Scientist: What surface of the target does the binder cover?

Colleague: A mostly helical patch on a DUF7079 domain-containing protein from Gammaproteobacteria, where aromatic and other hydrophobic side chains lie beside several arginines. The binder is a three-helix minibinder of 64 residues.

Scientist: Here is the target sequence: MNAQQLVDERGDLWLALAPLWLDREPSERDYVRMVEVVERYDMTLNELEWMFRLEMAPVMSRHQLSIASEWRQFNDRKLMQQLVNHNMRLKGWRRKSWALFSGLTTMMVRHRWNALMNRVTVARGEQV

And the starting binder: MTPIEKFIEGSEEAIEKVERTGNLEDLKQLLIELKESFEQKPTELNKELVRNIDKTLKIVDRLQ

A model of the two together, with the target as the first chain:
Amino acid sequence: MNAQQLVDERGDLWLALAPLWLDREPSERDYVRMVEVVERYDMTLNELEWMFRLEMAPVMSRHQLSIASEWRQFNDRKLMQQLVNHNMRLKGWRRKSWALFSGLTTMMVRHRWNALMNRVTVARGEQV
Amino acid sequence: MTPIEKFIEGSEEAIEKVERTGNLEDLKQLLIELKESFEQKPTELNKELVRNIDKTLKIVDRLQ
């Protein structure tokens, strides 16, 4: 999969969920917006979990989340480049290594992810 | 810098070395250092992470 395909297939999802790693707790309005974006994708809860673990957490957990002067914003262009570069190389031993580490890389934001996934589950259950 | 942030920063080079050569020693050493950090402050979360690291180290040892 090339860089443009990754941007087309994942870019909006990654940027919508990146605020999970900000230095503030997401508001209810933030979670509503995240659920709306998540539900544009035909992804199971398990697929979302592994996207969180493998596609985002290794990138988002690096020190760029320590945003002392920009508490509510990322540099979206730089972040997208980092996500694309990581995901272009996410195969073979590299993928296996990040999968092994995913409990560690998700530690800081696991509670926020669980809160989001609970809301996704409720939104999907309301259709039943 | 938190212990997990140091681990992630070091992991890129260690993983790249695994891809090139199959040498897992730098990755193993990073896991050991992280484990030792969590053992110094044994919260319930850190105890769970130590167990995860130990499981991972067993896998690494079998691959060597």
């Amino acid at each position: 999969m090339n860089a443009q395909q990754l941007v087309d297939e994942r870019g909006d999802l990654w940027l919508a969920l990146a605020p999970l790693w900000l230095d503030r707790e997401p508001s209810e309005r933030d979670y509503v917006r995240m659920v709306e974006v998540v539900e544009r994708y035909d992804m199971t809860l398990n697929e979302l979990e592994w996207m969180f673990r493998l596609e985002m957490a290794p990138v988002m957990s690096r020190h760029q989340l320590s945003i002392a002067s920009e508490w509510r914003q990322f540099n979206d262009r730089k972040l997208m480049q980092q996500l694309v570069n990581h995901n272009m190389r996410l195969k073979g031993w590299r993928r296996k290594s990040w999968a092994l580490f995913s409990g560690l890389t998700t530690m800081m934001v696991r509670h926020r992810w669980n809160a989001l996934m609970n809301r996704v589950t409720v939104a999907r259950g309301e259709q039943v | 810098m938190t212990p997990i942030e140091k681990f992630i920063e070091g992991s890129e080079e260690a993983i790249e070395k695994v891809e090139r050569t199959g040498n897992l020693e730098d990755l193993k050493q990073l896991l050991i250092e992280l484990k030792e950090s969590f053992e110094q402050k044994p919260t319930e979360l850190n105890k769970e992470l130590v167990r995860n690291i130990d499981k991972t180290l067993k896998i690494v040892d079998r691959l060597q």

How is each mutation judged?

Colleague: Each round is compared with the current lead, the best design so far. The structures are predicted, and the binding outcomes are computed from them rather than measured.

Scientist: Is binding to the target worse or better with F7Y?

Colleague: Predicted to be worse, so the starting design stays. Phe7, in the binder's first helix, rests against the target's Phe101 and Leu104. With tyrosine, the binder cannot be placed reliably, so I can only infer that a hydroxyl is unwelcome among those hydrophobic neighbours.

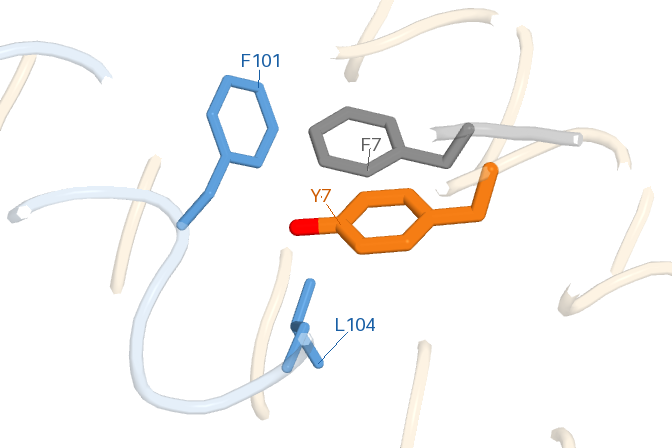
F7Y near the target's Phe101 and Leu104, with the old side chain gray, the new one orange and target residues blue. Here and below, any dashes link polar atoms that lie close in one sampled model; the discussion ignores those that don't recur across predictions.

Scientist: What's the effect of I8Y on binding?

Colleague: Positive, by prediction, and this becomes the current lead. In the first helix, Ile8 lay against the target's Arg62 and Thr105. Tyr8 keeps Arg62, trades Thr105 for Leu65 and Trp98, and hydrogen-bonds to the target's Ser61. A ring with a polar tip seems to suit this mixed surface. The binder's Glu12 also gains a salt bridge to target Arg89, while its Glu19 loses packing against target Arg94.

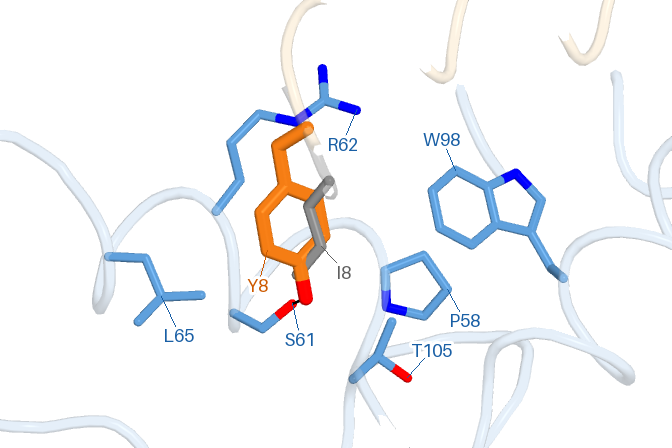
I8Y with the target's Ser61, Arg62, Leu65, Trp98 and Thr105.

Scientist: Is L24Y expected to enhance or reduce affinity?

Colleague: Expected to reduce it greatly, so it is dropped. Leu24, in the binder's second helix, has no stable contact with the target, and the variant has no dependable bound structure. The contacts don't explain this loss.

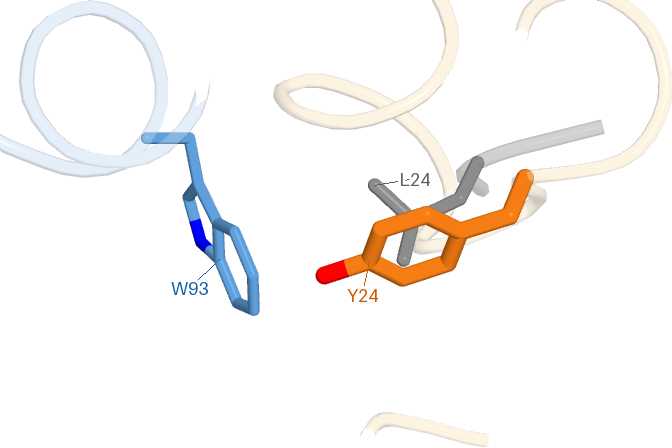
L24Y and the target's Trp93.

Scientist: Is binding worse or better with E19R?

Colleague: Worse in the prediction, so the binder keeps Glu19. That first-helix residue only grazes the target's Trp93 and Arg94, and arginine grazes Trp93 alone. Reversing the charge near Arg94 may replace a weak attraction with repulsion.

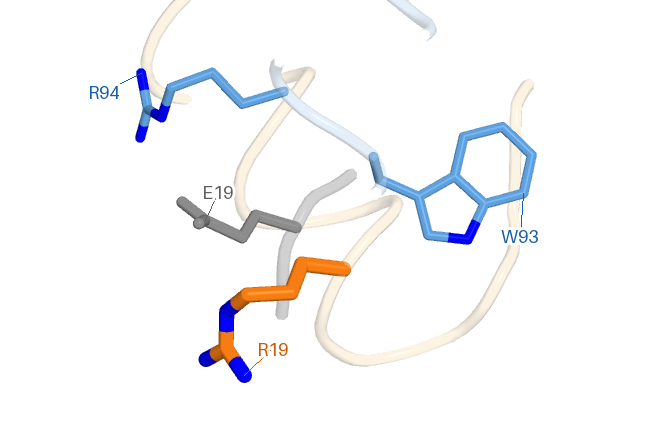
E19R beside the target's Trp93 and Arg94.

Scientist: What effect does S11G have?

Colleague: A strongly negative predicted effect, and serine stays. The binder's Ser11 just brushes target Phe101, yet with glycine no trustworthy binding arrangement emerges. So light a contact explains little. Glycine's flexibility may destabilize the first helix.

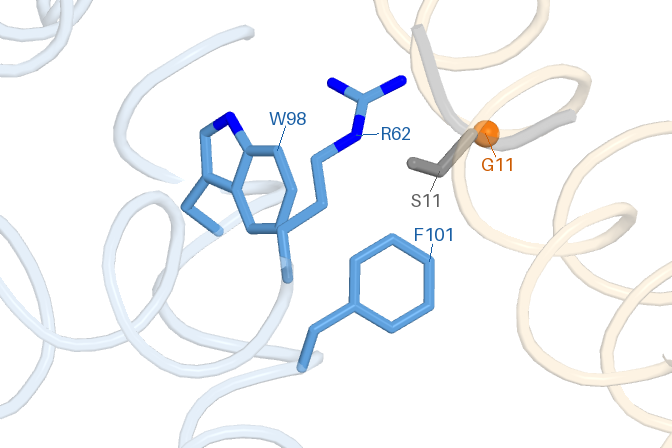
S11G with the target's Arg62, Trp98 and Phe101.

Scientist: Should E12Q, I15F and L31F together enhance or reduce affinity?

Colleague: They are expected to reduce it sharply, and none is kept. In the current lead, Glu12 forms salt bridges with the target's Arg89 and Arg94, Ile15 sits against its Arg94, Ser97 and Trp98, and second-helix Leu31 meets its Phe101. The variant's placement is uncertain. Lost charge or crowding by the new rings could be responsible, but this round cannot separate them.

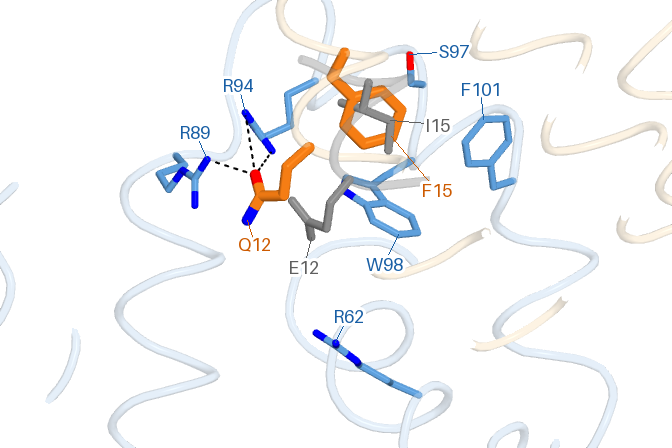
I15F and E12Q with the target's Arg89, Arg94, Ser97, Trp98 and Phe101.

Scientist: Is binding worse or better with E12D, L27I and E48R?

Colleague: Predicted to be better, and all three enter the current lead. The shorter Asp12 remains acidic, pairing with the target's Arg62 and Arg94 where glutamate paired with Arg89 and Arg94. Binder position 27, in the second helix, still touches target Phe101, and position 48, in the third, still touches target Met107. The binder's Leu34 gains contact with target Leu104. No single mutation can take the credit.

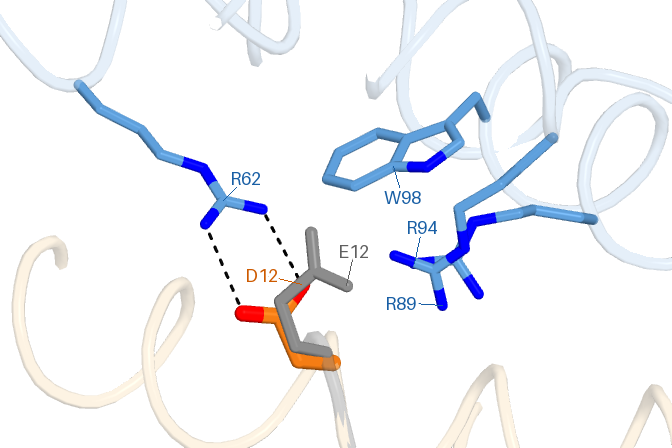
E12D among the target's Arg62, Arg89, Arg94 and Trp98.

Scientist: What's the effect of I4F, F7H and G22N?

Colleague: Strongly negative, as computed, so the current lead stands. The binder's Ile4, early in the first helix, meets target Leu65, its Phe7 meets target Phe101 and Leu104, and its loop residue Gly22 skims target Trp93. The variant has no reliable placement. A more polar histidine may suit that hydrophobic spot poorly, though either other mutation could contribute.

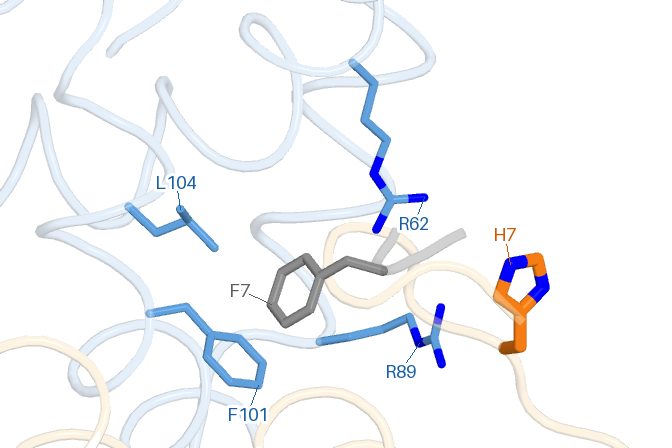
F7H, with the variant laid onto the earlier design's pose, and the target's Arg62, Arg89, Phe101 and Leu104.

Scientist: Is L45Q expected to enhance or reduce affinity?

Colleague: Expected to reduce it, so leucine stays. From the binder's third helix, Leu45 touches the target's Met107 and Met108, whereas glutamine keeps only Met108. Binder Val60 also loses target Leu100. A polar amide is probably a poorer partner for the greasy methionines.

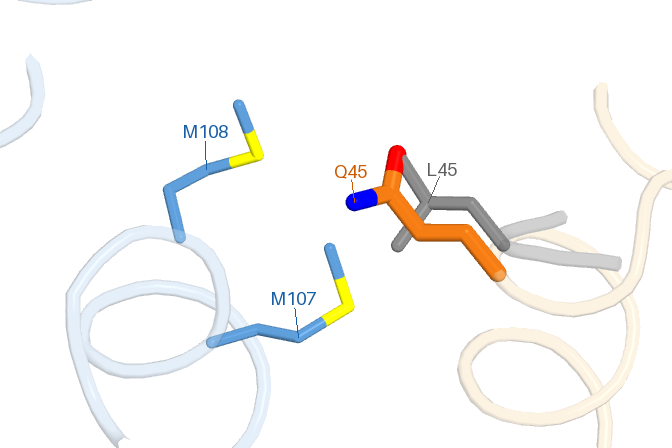
L45Q beside the target's Met107 and Met108.

Scientist: Is binding worse or better with I15L?

Colleague: Predicted to be far worse, and it is discarded. The binder's Ile15 fits against the target's Arg94, Ser97, Trp98 and Phe101. Leucine retains only Arg94 and Trp98, and binder Val60 loses target Leu100. The two side chains are the same size but branch at different points, which suggests that shape matters here.

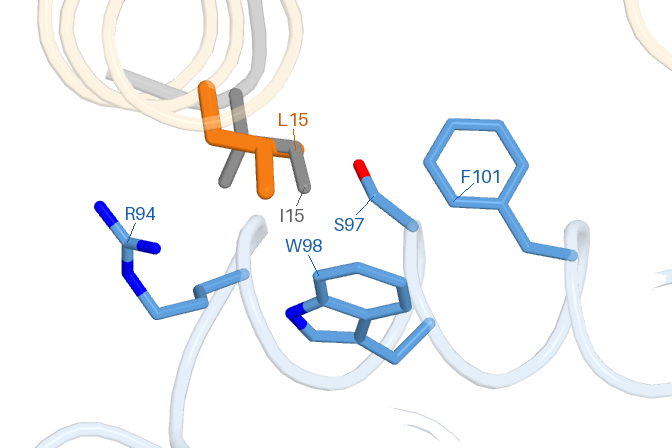
I15L with the target's Arg94, Ser97, Trp98 and Phe101.

Scientist: What effect do E19R, L31V and I59L have together?

Colleague: A very negative one in the prediction, so none carries forward. Binder position 19 gives up the salt bridge it now has with target Arg94 and leans on Trp93. Val31 touches target Leu100 as well as Phe101, while third-helix position 59 leaves Leu100 and only grazes the target's Trp50 and Arg53. Contacts come and go elsewhere too, suggesting a shifted binder, but the blame cannot be assigned.

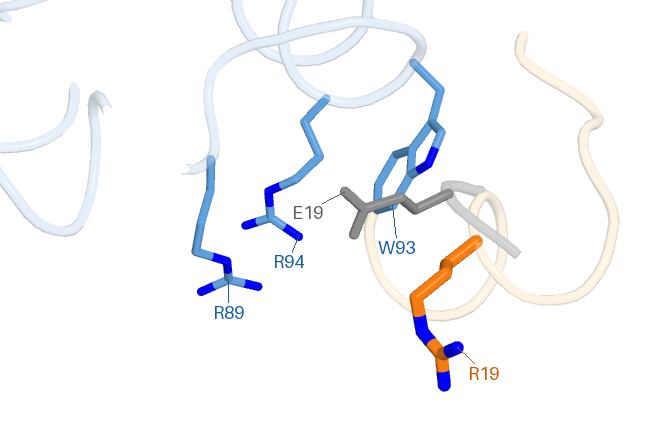
E19R with the target's Arg89, Trp93 and Arg94.

Scientist: Would F7Y, I15W and L24M enhance or reduce affinity?

Colleague: They are expected to reduce it greatly, leaving the current lead unchanged. The binder's Phe7 and Ile15 both contact target Phe101, and its Leu24 now touches target Trp93. No convincing complex emerges for the variant. Tryptophan may be too bulky at position 15, although that change isn't isolated.

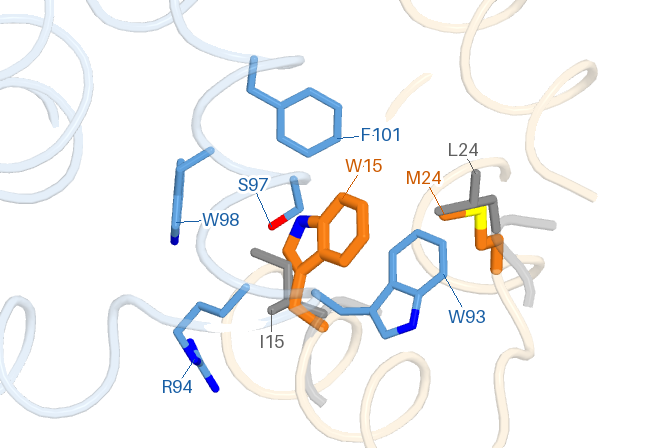
I15W and L24M with the target's Trp93, Arg94, Ser97, Trp98 and Phe101.

Scientist: Is binding worse or better with F7Y, Y8I and E19K?

Colleague: Far worse, by prediction, and all are dropped. The variant cannot be positioned with confidence. It lacks the Tyr8 hydroxyl that bonded to target Ser61, reverses the charge that paired with target Arg94, and adds a hydroxyl where Phe7 met target Phe101 and Leu104. Any of these could hurt.

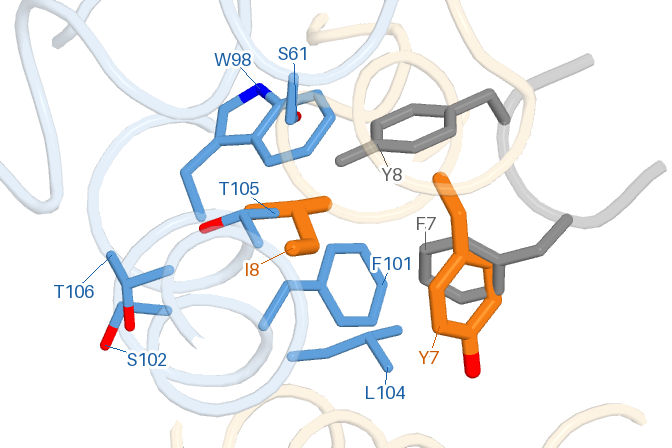
Y8I and F7Y, with the variant laid onto the earlier design's pose, and the target's Ser61, Trp98, Phe101 and Leu104.

Scientist: What's the effect of F38H?

Colleague: Negative, as modelled, so the binder keeps Phe38. Neither side chain at this second-helix position contacts the target consistently. Binder Leu34 loses target Leu104, while binder Arg48 gains a hydrogen bond to the backbone of target Met107. The cause may be indirect, perhaps altered packing within the binder.

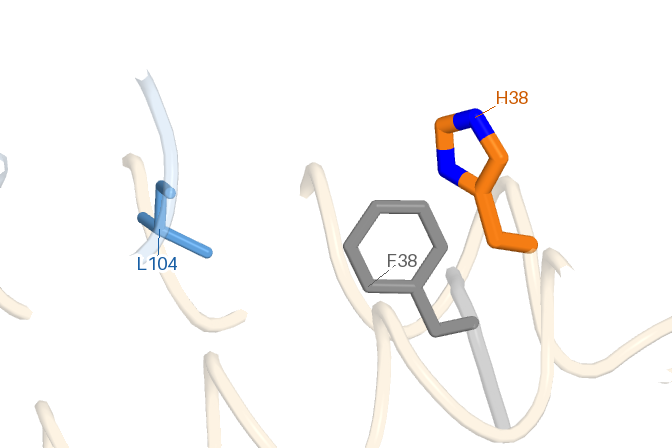
F38H and the target's Leu104.

Scientist: Is L31V alone expected to enhance or reduce affinity?

Colleague: Expected to reduce it greatly, so leucine remains. Both side chains touch the target's Phe101, and the contacts don't account for the drop. The shorter valine might fill the space less well, or favor the binder's second helix less.

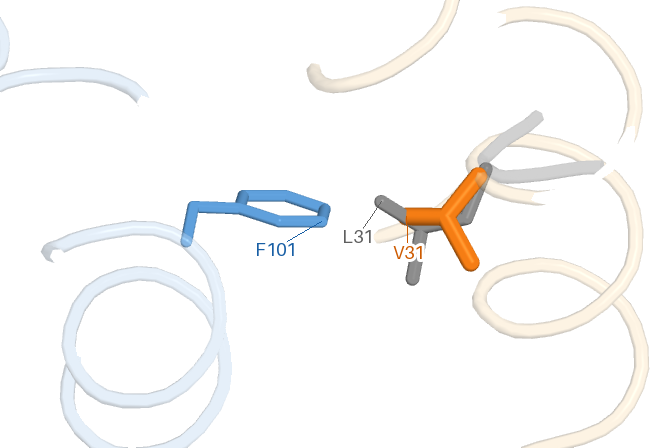
L31V beside the target's Phe101.

Scientist: Is binding worse or better with L63F?

Colleague: Predicted to be worse, and it isn't kept. Leu63, near the end of the binder's third helix, rests on target Leu100. Phenylalanine finds no lasting contact, although binder Glu5 picks up target Leu65. The rigid ring may not fit where leucine did.

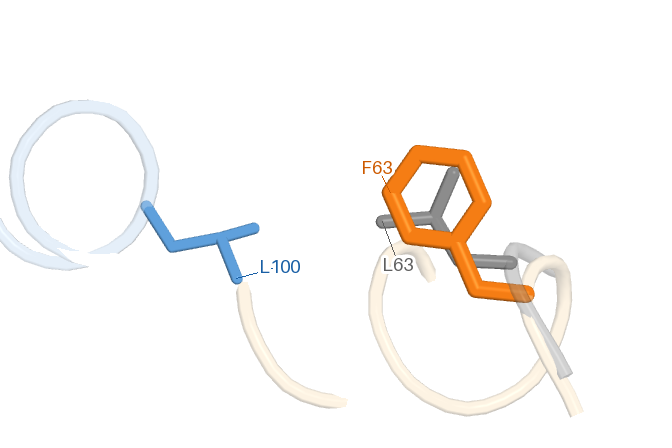
L63F and the target's Leu100.

Scientist: What's the effect of F7Y alone on the current lead?

Colleague: Strongly negative in the prediction, so Phe7 stays. Tyrosine keeps the target's Phe101 and Leu104, adds Thr105 and hydrogen-bonds to the Phe101 backbone. Other contacts appear too, including a salt bridge from binder Glu16 to target Arg94. However, the binder's Tyr8, Leu34 and Leu45 lose the target's Trp98, Leu104 and Met108, respectively. Accommodating the hydroxyl seems to cost more than the new bond returns.

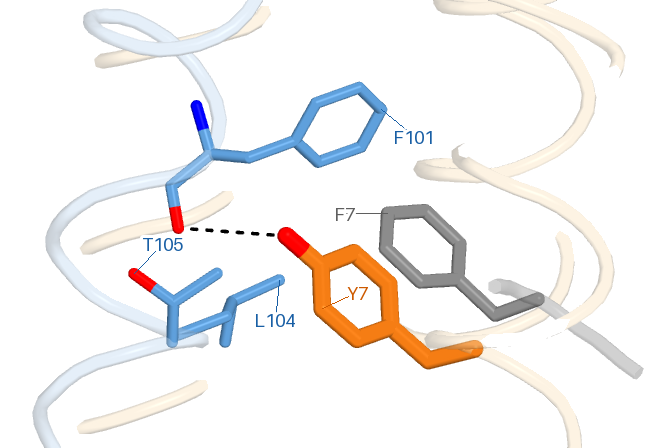
F7Y with the target's Phe101, Leu104 and Thr105.

Scientist: Is V18S expected to enhance or reduce affinity?

Colleague: Expected to enhance it, and it joins the current lead. In the first helix, Val18 lay against the target's Trp93. Serine keeps that contact and adds a hydrogen bond, plausibly because tryptophan offers a polar NH as well as a flat ring. Binder Phe7 gains target Trp98, and binder Tyr8 gains packing and a backbone hydrogen bond with target Pro58. These gains apparently outweigh losing the salt bridges from binder Asp12 to target Arg62 and binder Glu19 to target Arg94, along with Leu34's contact with target Leu104.

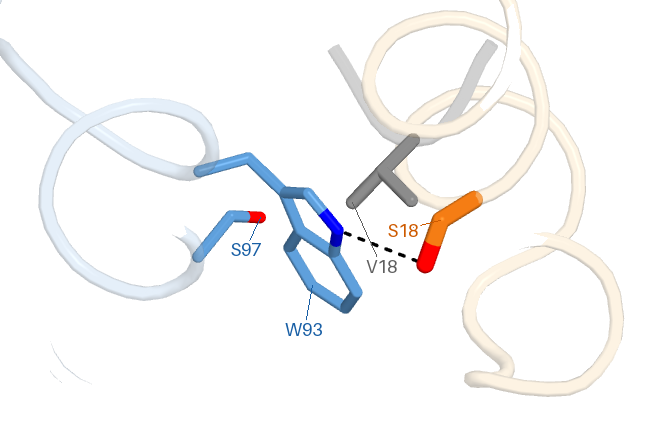
V18S beside the target's Trp93 and Ser97.

Scientist: Which design is best overall?

Colleague: That one, carrying I8Y, E12D, V18S, L27I and E48R. It is predicted to bind far better than the start, and its interface is modelled with confidence.

Its sequence is: MTPIEKFYEGSDEAIEKSERTGNLEDIKQLLIELKESFEQKPTELNKRLVRNIDKTLKIVDRLQ

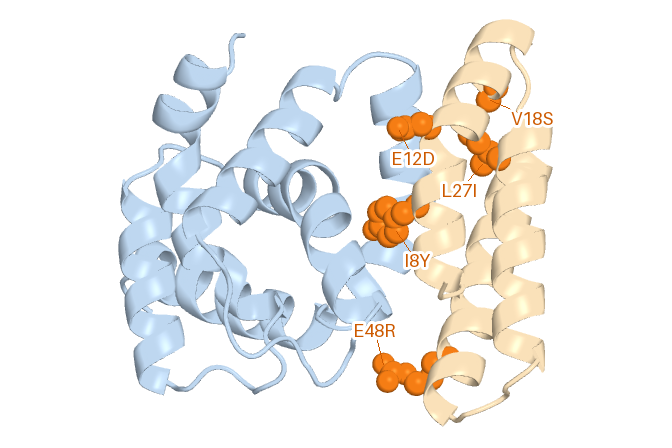
The whole final complex, with the target pale blue, the binder pale orange and side chains that differ from the start as orange spheres.

Scientist: So what does this target want from a binder?

Colleague: The predictions favor a closely fitted first helix. That means phenylalanine at binder position 7 against the target's Trp98 and Phe101, tyrosine at 8 bonding to its Ser61 and nearby backbone, and isoleucine at 15 against its Arg94, Ser97 and Trp98. An acid at 12 pairs with the target's arginines, and serine at 18 bonds to its Trp93. From the other helices, they favor leucine at 31 against target Phe101 and at 45 by the target's methionines.

They disfavor tyrosine at binder positions 7 and 24, glycine at 11, arginine at 19, histidine at 38, glutamine at 45 and phenylalanine at 63. Even the conservative I15L and L31V bring large predicted losses, so at those positions the predictions favor a particular shape as well as a hydrophobic side chain.